User: A phenylalanine on a helix of this Bacteroidota acyltransferase sits amid the site contacted by a 65-residue minibinder. What surrounds it, and how does the binder meet it?

Target: MKYIKFFINTLIKIAYICFPYKRYIKVVRFFEFIKTSWIVNSFASVGLKPIFRYPLYIKGAESIKIGNNFYTGPGFRIEVWNTDKNEKNNIIIEIGNNVSFNFNCHIGAINKIMIKDNVMVGSNVLITDHSHGTNTGKETETPTWERPLFSKGHVIIEDNVWIGENVCILPNVTIGKNSIIGCNSVINKNIPPNVIAAGNPAKIIKELS

Starting binder: MKLVAEIIAAGYLAYTEEYDPPVEDFLELGDSLELIVSNMPGLSEEEREEILEMIRRIKEKLRRR

This is the structural model for those sequences.
Amino acid sequence: MKYIKFFINTLIKIAYICFPYKRYIKVVRFFEFIKTSWIVNSFASVGLKPIFRYPLYIKGAESIKIGNNFYTGPGFRIEVWNTDKNEKNNIIIEIGNNVSFNFNCHIGAINKIMIKDNVMVGSNVLITDHSHGTNTGKETETPTWERPLFSKGHVIIEDNVWIGENVCILPNVTIGKNSIIGCNSVINKNIPPNVIAAGNPAKIIKELS
Amino acid sequence: MKLVAEIIAAGYLAYTEEYDPPVEDFLELGDSLELIVSNMPGLSEEEREEILEMIRRIKEKLRRR
């Protein structure tokens, strides 16, 4: 080992003894609390006791309403694409109480996404109400990046839904109350309440009631 | 820098009131915040001591709970 590398590693070990990771992370959590207290002012409203982990990516937060006890892990992207700047009271993403997202989730809306209460979302989940173009075949002569954003319908996630990791929730979908979505699923149709659904495309695997 | 230090102290108070974690964890956080404020550039000695005393008072209130 070179003398310089050994010397640097020794200094780092001493610094760690004085300030271990478990102490460091408590300071990080405090500054995340301060940053969250600042950034919630970008939203139409945020309820009590929000926890945002970072990095966080927001767009159009003035059209986003969040209830109480919201949690998101790092890498959260929540976006409203409002190209004509409609009325500022127009809520495009509405999230209820006791909703949590894990790592690297993405919500993108142009029309309406509603997430009700007590919803738990795993890592790497996409929720979108739109596409580039209508996907009807009438736009195949237009480059994809020139096609306007289009929404064929809302996304609604009802109370007490549990969404596994790596799920894609596509436009014009309602996921019924109490249902469970298996990991790696693609949801392109309504899911009734009280079921387990999974797969690509998702199918009902089991009825819970 | 005074404003930043004031935000640290006021934020510490707000954080201890909003969350219900073990007192020891919050006292340890307070110690860490004192270290940060003690080493902040751009504070007068009077400004620094004012902020440090605010943090210490919050820690003392925590110890009595």

Reply: That is target Phe30, which forms a hydrophobic patch with Val27, Phe31 and Phe33, bordered by the positively charged Arg23, Lys26 and Lys49. The binder covers the patch with its first two helices and the loop between them, and meets the charges with polar side chains. All structures and binding effects here are computed estimates, with no experimental test behind them.

User: Rate binder substitutions Asp25Leu + Ser32Asp as positive, negative, or null for affinity.

Reply: Strongly negative, the predictions say. In the starting binder's second helix, Asp25 forms a salt bridge with target Lys26, and Ser32 hydrogen-bonds to target Arg23. The variant has no reliable placement on the target. Leucine cannot keep the salt bridge, which may explain the loss, but the two substitutions are not separated here.

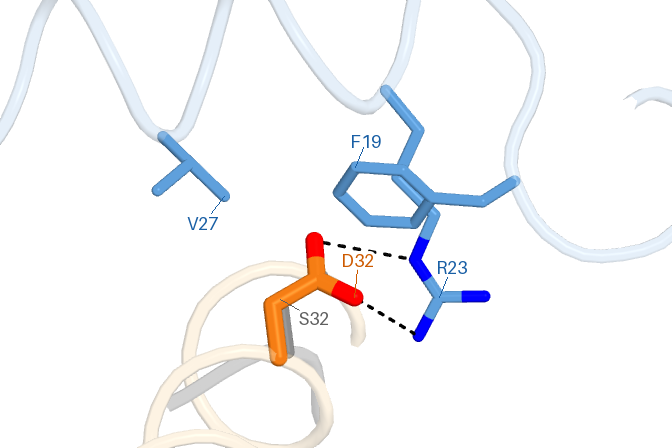
Binder Ser32Asp near target Phe19, Arg23 and Val27, with the old side chain gray, the new one orange and target residues blue. Here and below, any dashes link polar atoms that lie close in one sampled model; the text goes by what most predictions agree on, which may be fewer bonds.

User: Does Leu33Tyr render the binder less effective at binding the target?

Reply: Yes, it is predicted to be far less effective. Binder Leu33, in the second helix, rests against target Phe30 and Phe31, and with tyrosine the binding arrangement becomes uncertain. The larger ring and its hydroxyl probably fit poorly there.

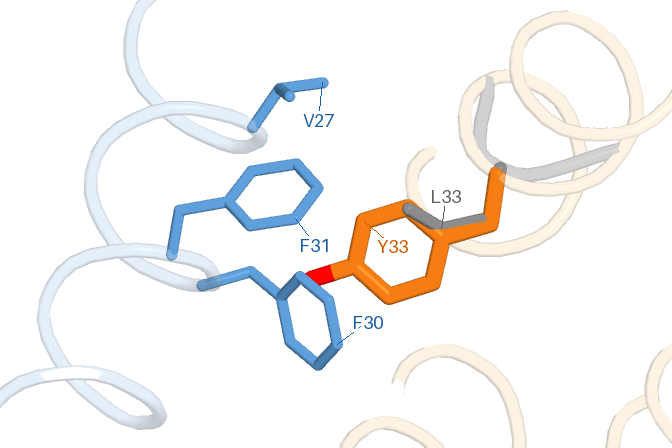
Binder Leu33Tyr, overlaid on the earlier design's pose, with target Val27, Phe30 and Phe31.

User: Compare Gly11Trp + Tyr19Leu with the best design so far: which binds more tightly?

Reply: The starting design does, by a wide predicted margin. Binder Gly11, in the first helix, grazes target Phe30, Phe33 and Ile34, while the binder's loop residue Tyr19 lies against target Phe33. The variant cannot be placed with confidence. Tryptophan may crowd a close approach, or leucine may give up a useful ring contact.

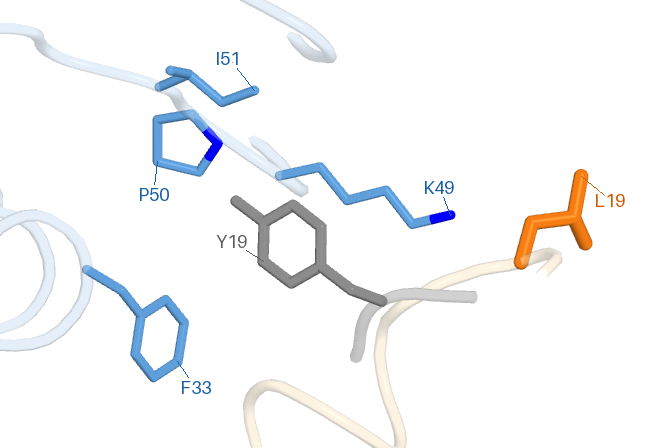
Binder Tyr19Leu, overlaid on the earlier design's pose, with target Phe33, Lys49, Pro50 and Ile51.

User: Is the Lys61Arg variant worth pursuing for binding?

Reply: Not for binding, which is predicted to be about unchanged. Position 61 is in the binder's third helix, where neither side chain makes lasting contact with the target. Lysine stays.

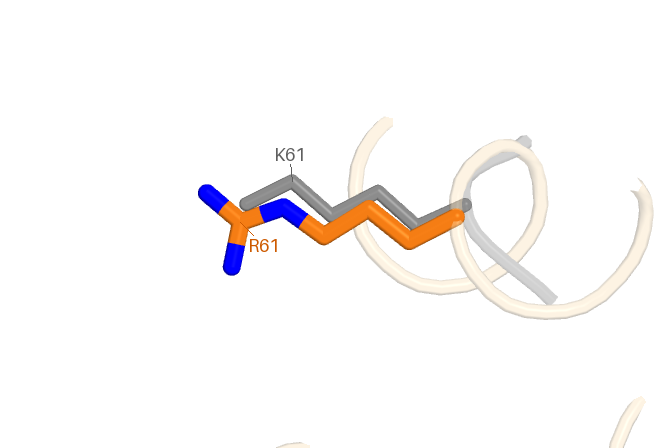
Binder Lys61Arg, with no target residue near enough to draw.

User: Tell me whether the Ser32Phe variant gains or loses affinity.

Reply: It loses predicted affinity. Phenylalanine cannot reproduce the hydrogen bond from binder Ser32 to target Arg23, and no dependable binding arrangement emerges. This suggests that a smaller, polar side chain suits the spot beside that arginine better than a bulky ring.

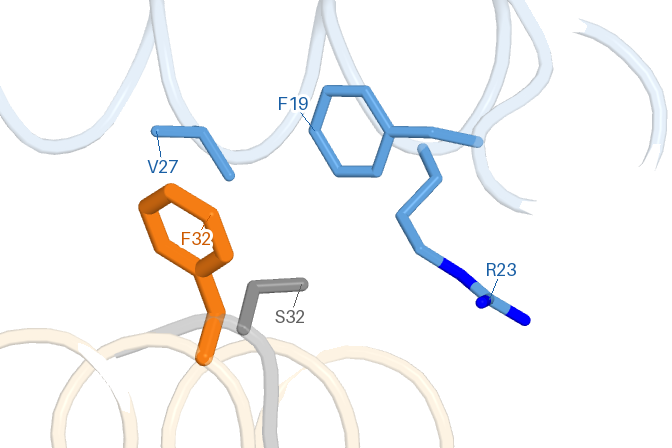
Binder Ser32Phe with target Phe19, Arg23 and Val27.

User: Rate Leu33Asp as positive, negative, or null for affinity.

Reply: Strongly negative, as modelled. Binder Leu33 no longer supplies its hydrophobic contact with target Phe30 and Phe31, and the variant's position is unresolved. Burying a carboxylate against those rings would probably strip away its water without offering a compensating partner.

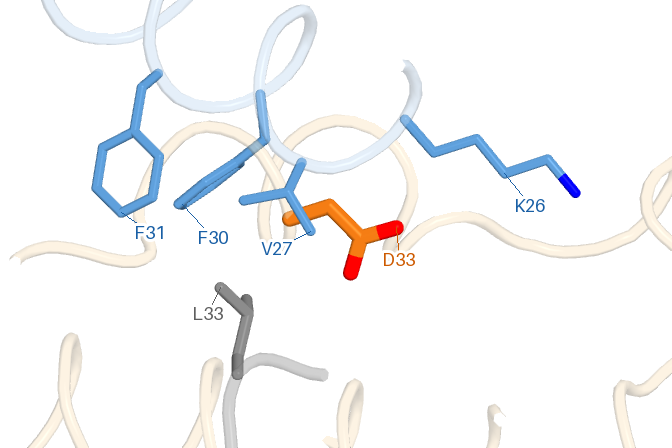
Binder Leu33Asp, overlaid on the earlier design's pose, with target Lys26, Val27, Phe30 and Phe31.

User: Does Leu33Gln make the binder less effective?

Reply: Yes, much less effective in the prediction, again without a trustworthy placement. Glutamine is neutral and near leucine's size, so charge or bulk alone seems insufficient to explain the losses at binder position 33. Together, the three replacements suggest that target Phe30 and Phe31 prefer a nonpolar partner shaped like leucine.

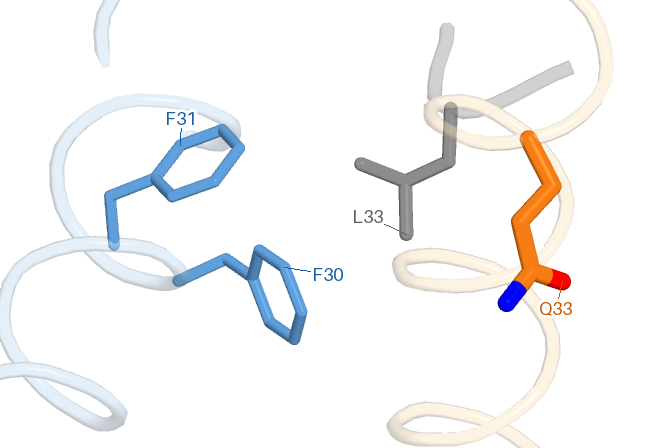
Binder Leu33Gln, overlaid on the earlier design's pose, with target Phe30 and Phe31.

User: Which binds more tightly, Asp25Ser + Leu29Ile or the best design so far?

Reply: The best so far, still the starting design, is expected to bind far more tightly. Its Asp25 pairs with target Lys26, and its Leu29, a helical turn away, nestles against target Val27 and Phe30. The variant's contacts are too uncertain to describe. Serine removes the charge and isoleucine moves a branch next to the backbone, and either could be costly.

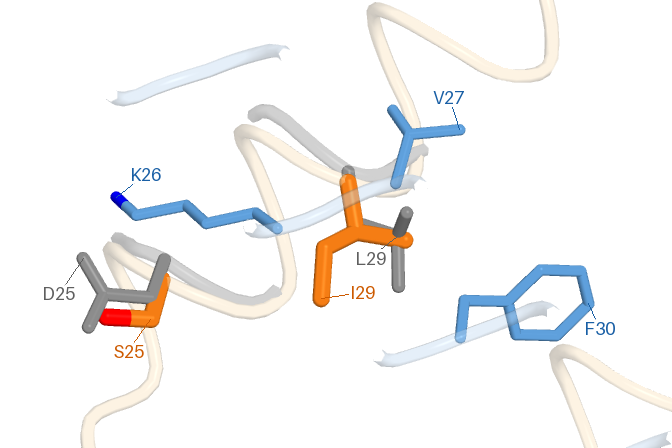
Binder Asp25Ser + Leu29Ile with target Lys26, Val27 and Phe30.

User: Is Ser32Asp + Asn39Leu worth pursuing?

Reply: Yes, it is predicted to bind better, and both substitutions carry forward. Where serine offered a hydrogen bond, binder Asp32 forms a salt bridge with target Arg23 and sits against both that residue and Val27. Binder Ile36 also gains contact with target Phe31. Position 39, further along the binder's second helix, has no persistent target contact before or after.

The new charge pair is a plausible cause, though it is not isolated from Asn39Leu. Since Ser32Asp also appeared in the much poorer variant with Asp25Leu, suspicion for that loss shifts toward the change at binder position 25.

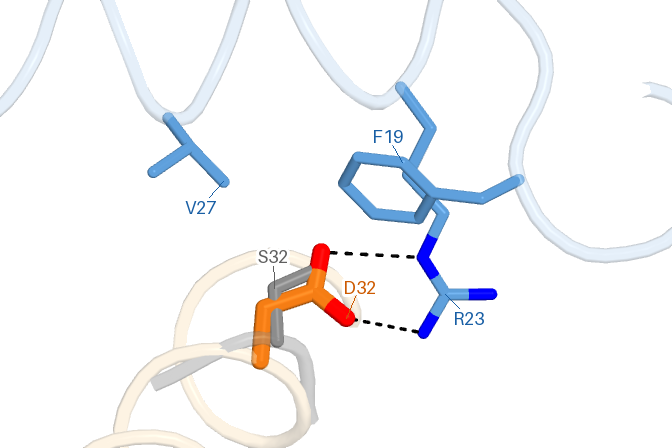
Binder Ser32Asp with target Phe19, Arg23 and Val27.

User: Tell me whether adding Pro21Tyr gains or loses affinity.

Reply: It gains predicted affinity and becomes the best design so far. Position 21 lies in the loop between the binder's first two helices, and neither proline nor tyrosine consistently touches the target. The contacts do not explain the gain.

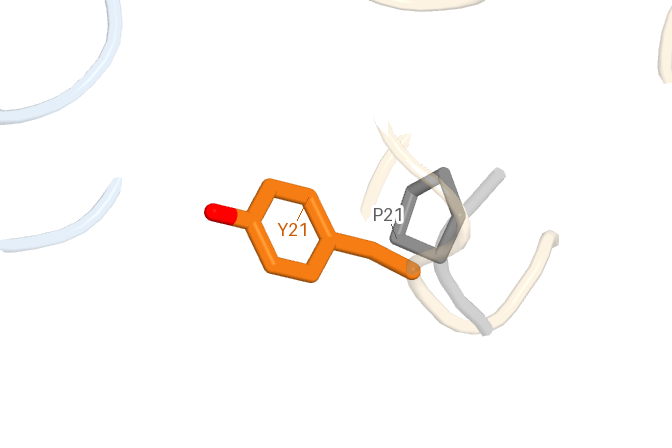
Binder Pro21Tyr, with no target residue near enough to draw.

User: Is Tyr15Met + Leu29Met positive, negative, or null for affinity?

Reply: Strongly negative, by the computed estimate. In the binder's first helix, Met15 keeps tyrosine's contacts with target Phe30 and Phe33 and adds Arg29. Binder Met29 keeps target Phe30 but loses Val27. Elsewhere, binder Ile8 shifts from target Phe31 to Phe30, and binder Tyr12 loses target Phe30.

New hydrogen bonds from binder Glu18 and Tyr19 to the backbone of target Lys49 and Pro50 do not rescue it. Flexible methionines may fit the hydrophobic patch less snugly, though their separate effects are unknown.

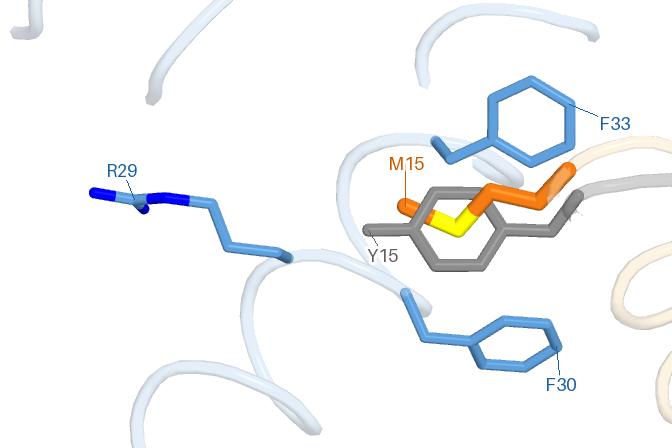
Binder Tyr15Met with target Arg29, Phe30 and Phe33.

User: Does Glu18Lys + Asp25Glu render the binder less effective?

Reply: Yes, weaker binding is predicted. Binder Glu18, in the first helix, lies against target Lys49, and lysine keeps that contact while adding target Phe33. Binder Glu25 preserves the salt bridge to target Lys26, but binder Glu28 loses its own. That loss, or a positive charge beside target Lys49, could be responsible.

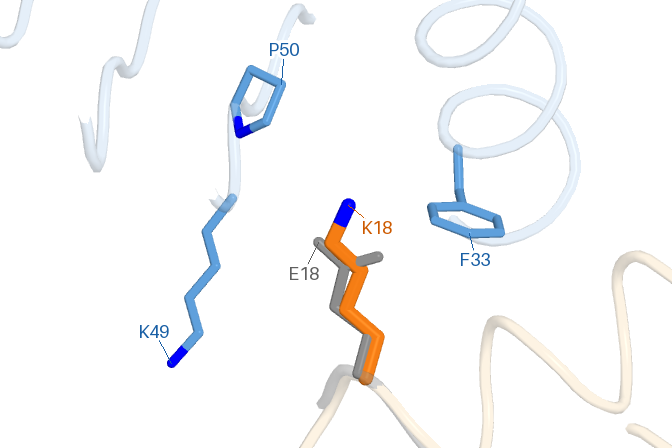
Binder Glu18Lys with target Phe33, Lys49 and Pro50.

User: Compare Asp25Glu + Glu28Met with the best design so far: which binds more tightly?

Reply: Neither; they look equivalent in the predictions, so the pair is not kept. Binder Glu25 retains the salt bridge to target Lys26. At position 28 in the binder's second helix, methionine keeps contact with target Arg23 but gives up the other bridge to Lys26. One acidic partner for that lysine may therefore suffice, which makes Glu18Lys the likelier problem in the previous variant.

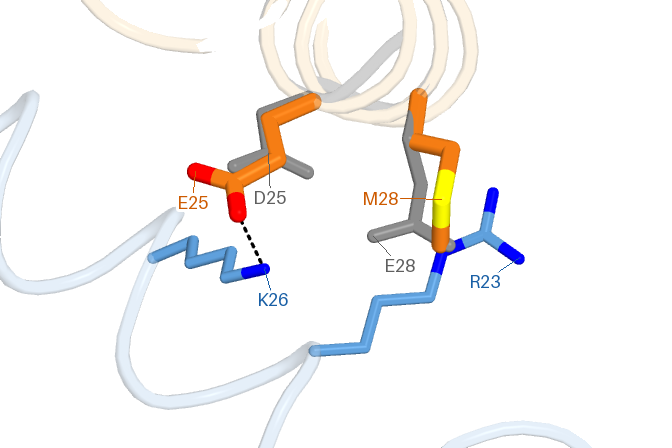
Binder Asp25Glu + Glu28Met with target Arg23 and Lys26.

User: Is Tyr12Phe + Tyr19Trp worth pursuing for binding?

Reply: Not for binding; the estimate is about the same, and neither substitution is kept. Binder Phe12, in the first helix, meets target Phe30 as tyrosine did, suggesting that the hydroxyl is dispensable. Binder Trp19 trades contact with target Phe33 for Lys49 and Ile51.

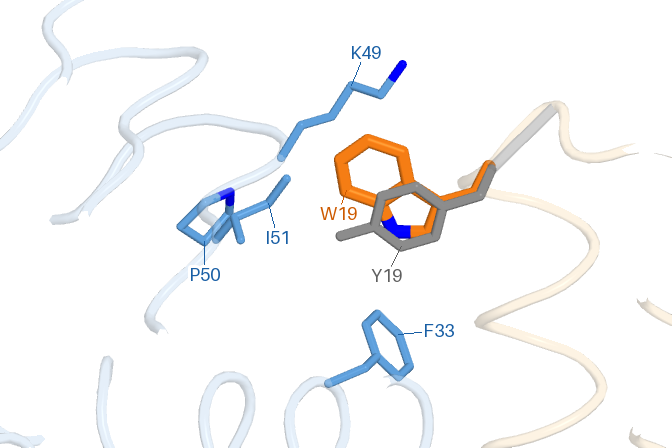
Binder Tyr19Trp with target Phe33, Lys49, Pro50 and Ile51.

User: Tell me whether Glu28Val + Asp32Gln gains or loses affinity.

Reply: It loses a great deal of predicted affinity. Binder Val28 touches target Lys26 without a salt bridge and leaves Arg23. Binder Gln32 still lies against target Arg23 and Val27 and adds target Phe19, but its salt bridge is gone too. Binder Glu18 and Tyr19 gain hydrogen bonds to the target backbone at Lys49 and Pro50, which are not enough.

Because losing the charge at binder position 28 was tolerated alongside Asp25Glu, losing Asp32 is the stronger suspect. Valine's poor fit in helices could also contribute.

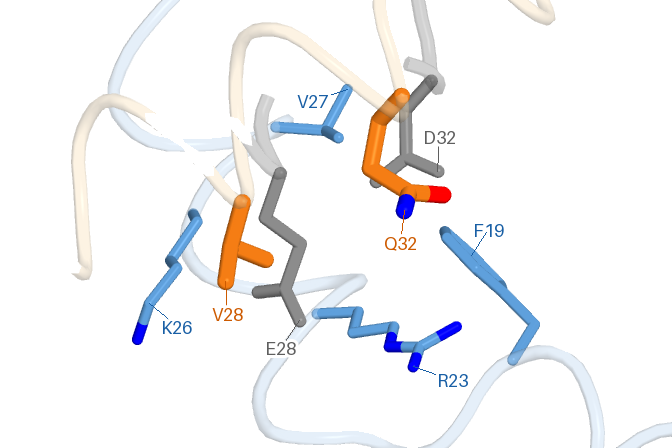
Binder Glu28Val + Asp32Gln with target Phe19, Arg23, Lys26 and Val27.

User: Rate Val4Pro + Tyr19Phe as positive, negative, or null for affinity.

Reply: Positive, according to the prediction, and both carry forward. Binder Phe19 keeps tyrosine's contact with target Phe33 and also reaches Ile51. Position 4, early in the binder's first helix, makes no stable target contact with either side chain. A ring without a hydroxyl may suit those two hydrophobic neighbors better, but an indirect contribution from proline cannot be excluded.

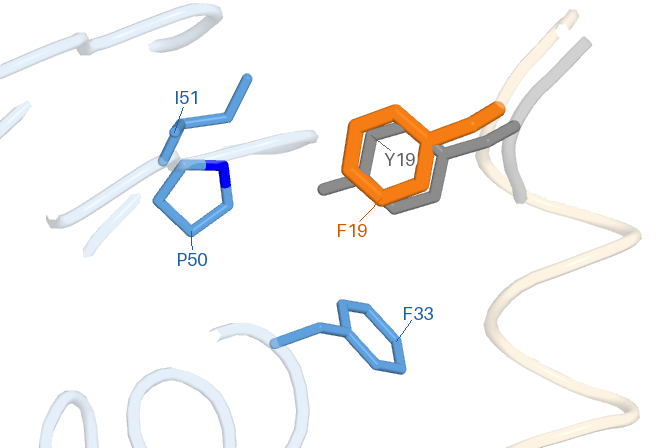
Binder Tyr19Phe with target Phe33, Pro50 and Ile51.

User: Does Ala14Leu + Asp31Asn make the binder less effective?

Reply: Yes, it is expected to bind less well, so neither is kept. Position 14 in the binder's first helix contacts target Phe33 with either side chain, and position 31 in its second helix only brushes target Arg23 in both designs. The contacts leave the loss unexplained, although crowding by leucine or the removal of a negative charge near arginine is possible.

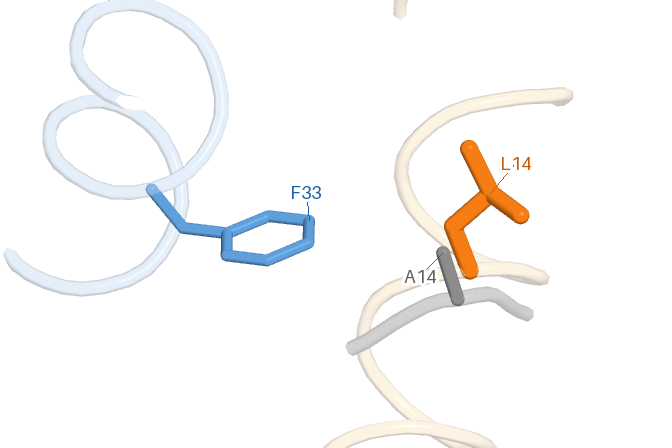
Binder Ala14Leu with target Phe33.

User: Which design is best overall?

Reply: It carries Val4Pro + Tyr19Phe + Pro21Tyr + Ser32Asp + Asn39Leu. It is predicted to bind far better than the starting design, with a confidently modelled interface.

Final binder: MKLPAEIIAAGYLAYTEEFDYPVEDFLELGDDLELIVSLMPGLSEEEREEILEMIRRIKEKLRRR

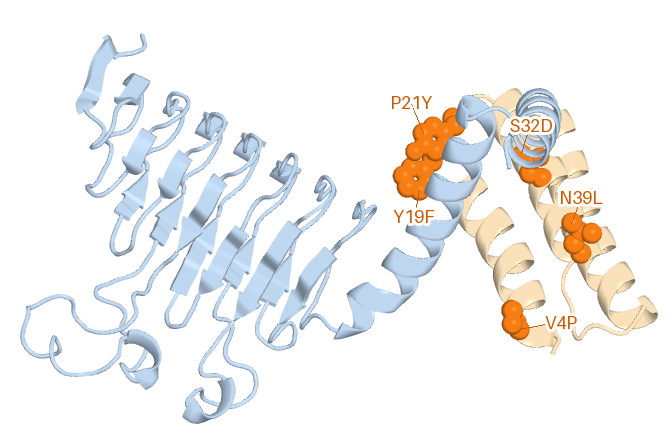
The whole final complex, with the target pale blue, the binder pale orange and the side chains that differ from the start as orange spheres.

User: What does this target want from a binder?

Reply: The predictions favor a closely fitted hydrophobic surface over target Val27, Phe30, Phe31 and Phe33. The binder supplies it through aliphatic Ile8, Leu29, Leu33 and Ile36, a small Ala14, and rings at positions 12, 15 and 19, with its Phe19 extending to target Ile51. The case for binder Leu33 is the most direct, while the others rest on contacts or paired substitutions.

At the edge, they favor aspartate at binder position 32 for target Arg23 and an acidic side chain at binder position 25 for target Lys26. The charge on binder Glu28 appears more negotiable. They disfavor polar or charged replacements for binder Leu33 and phenylalanine at position 32. Less certainly, they argue against bulk at binder positions 11 and 14, methionines at 15 and 29 together, and a positive charge at 18 facing target Lys49.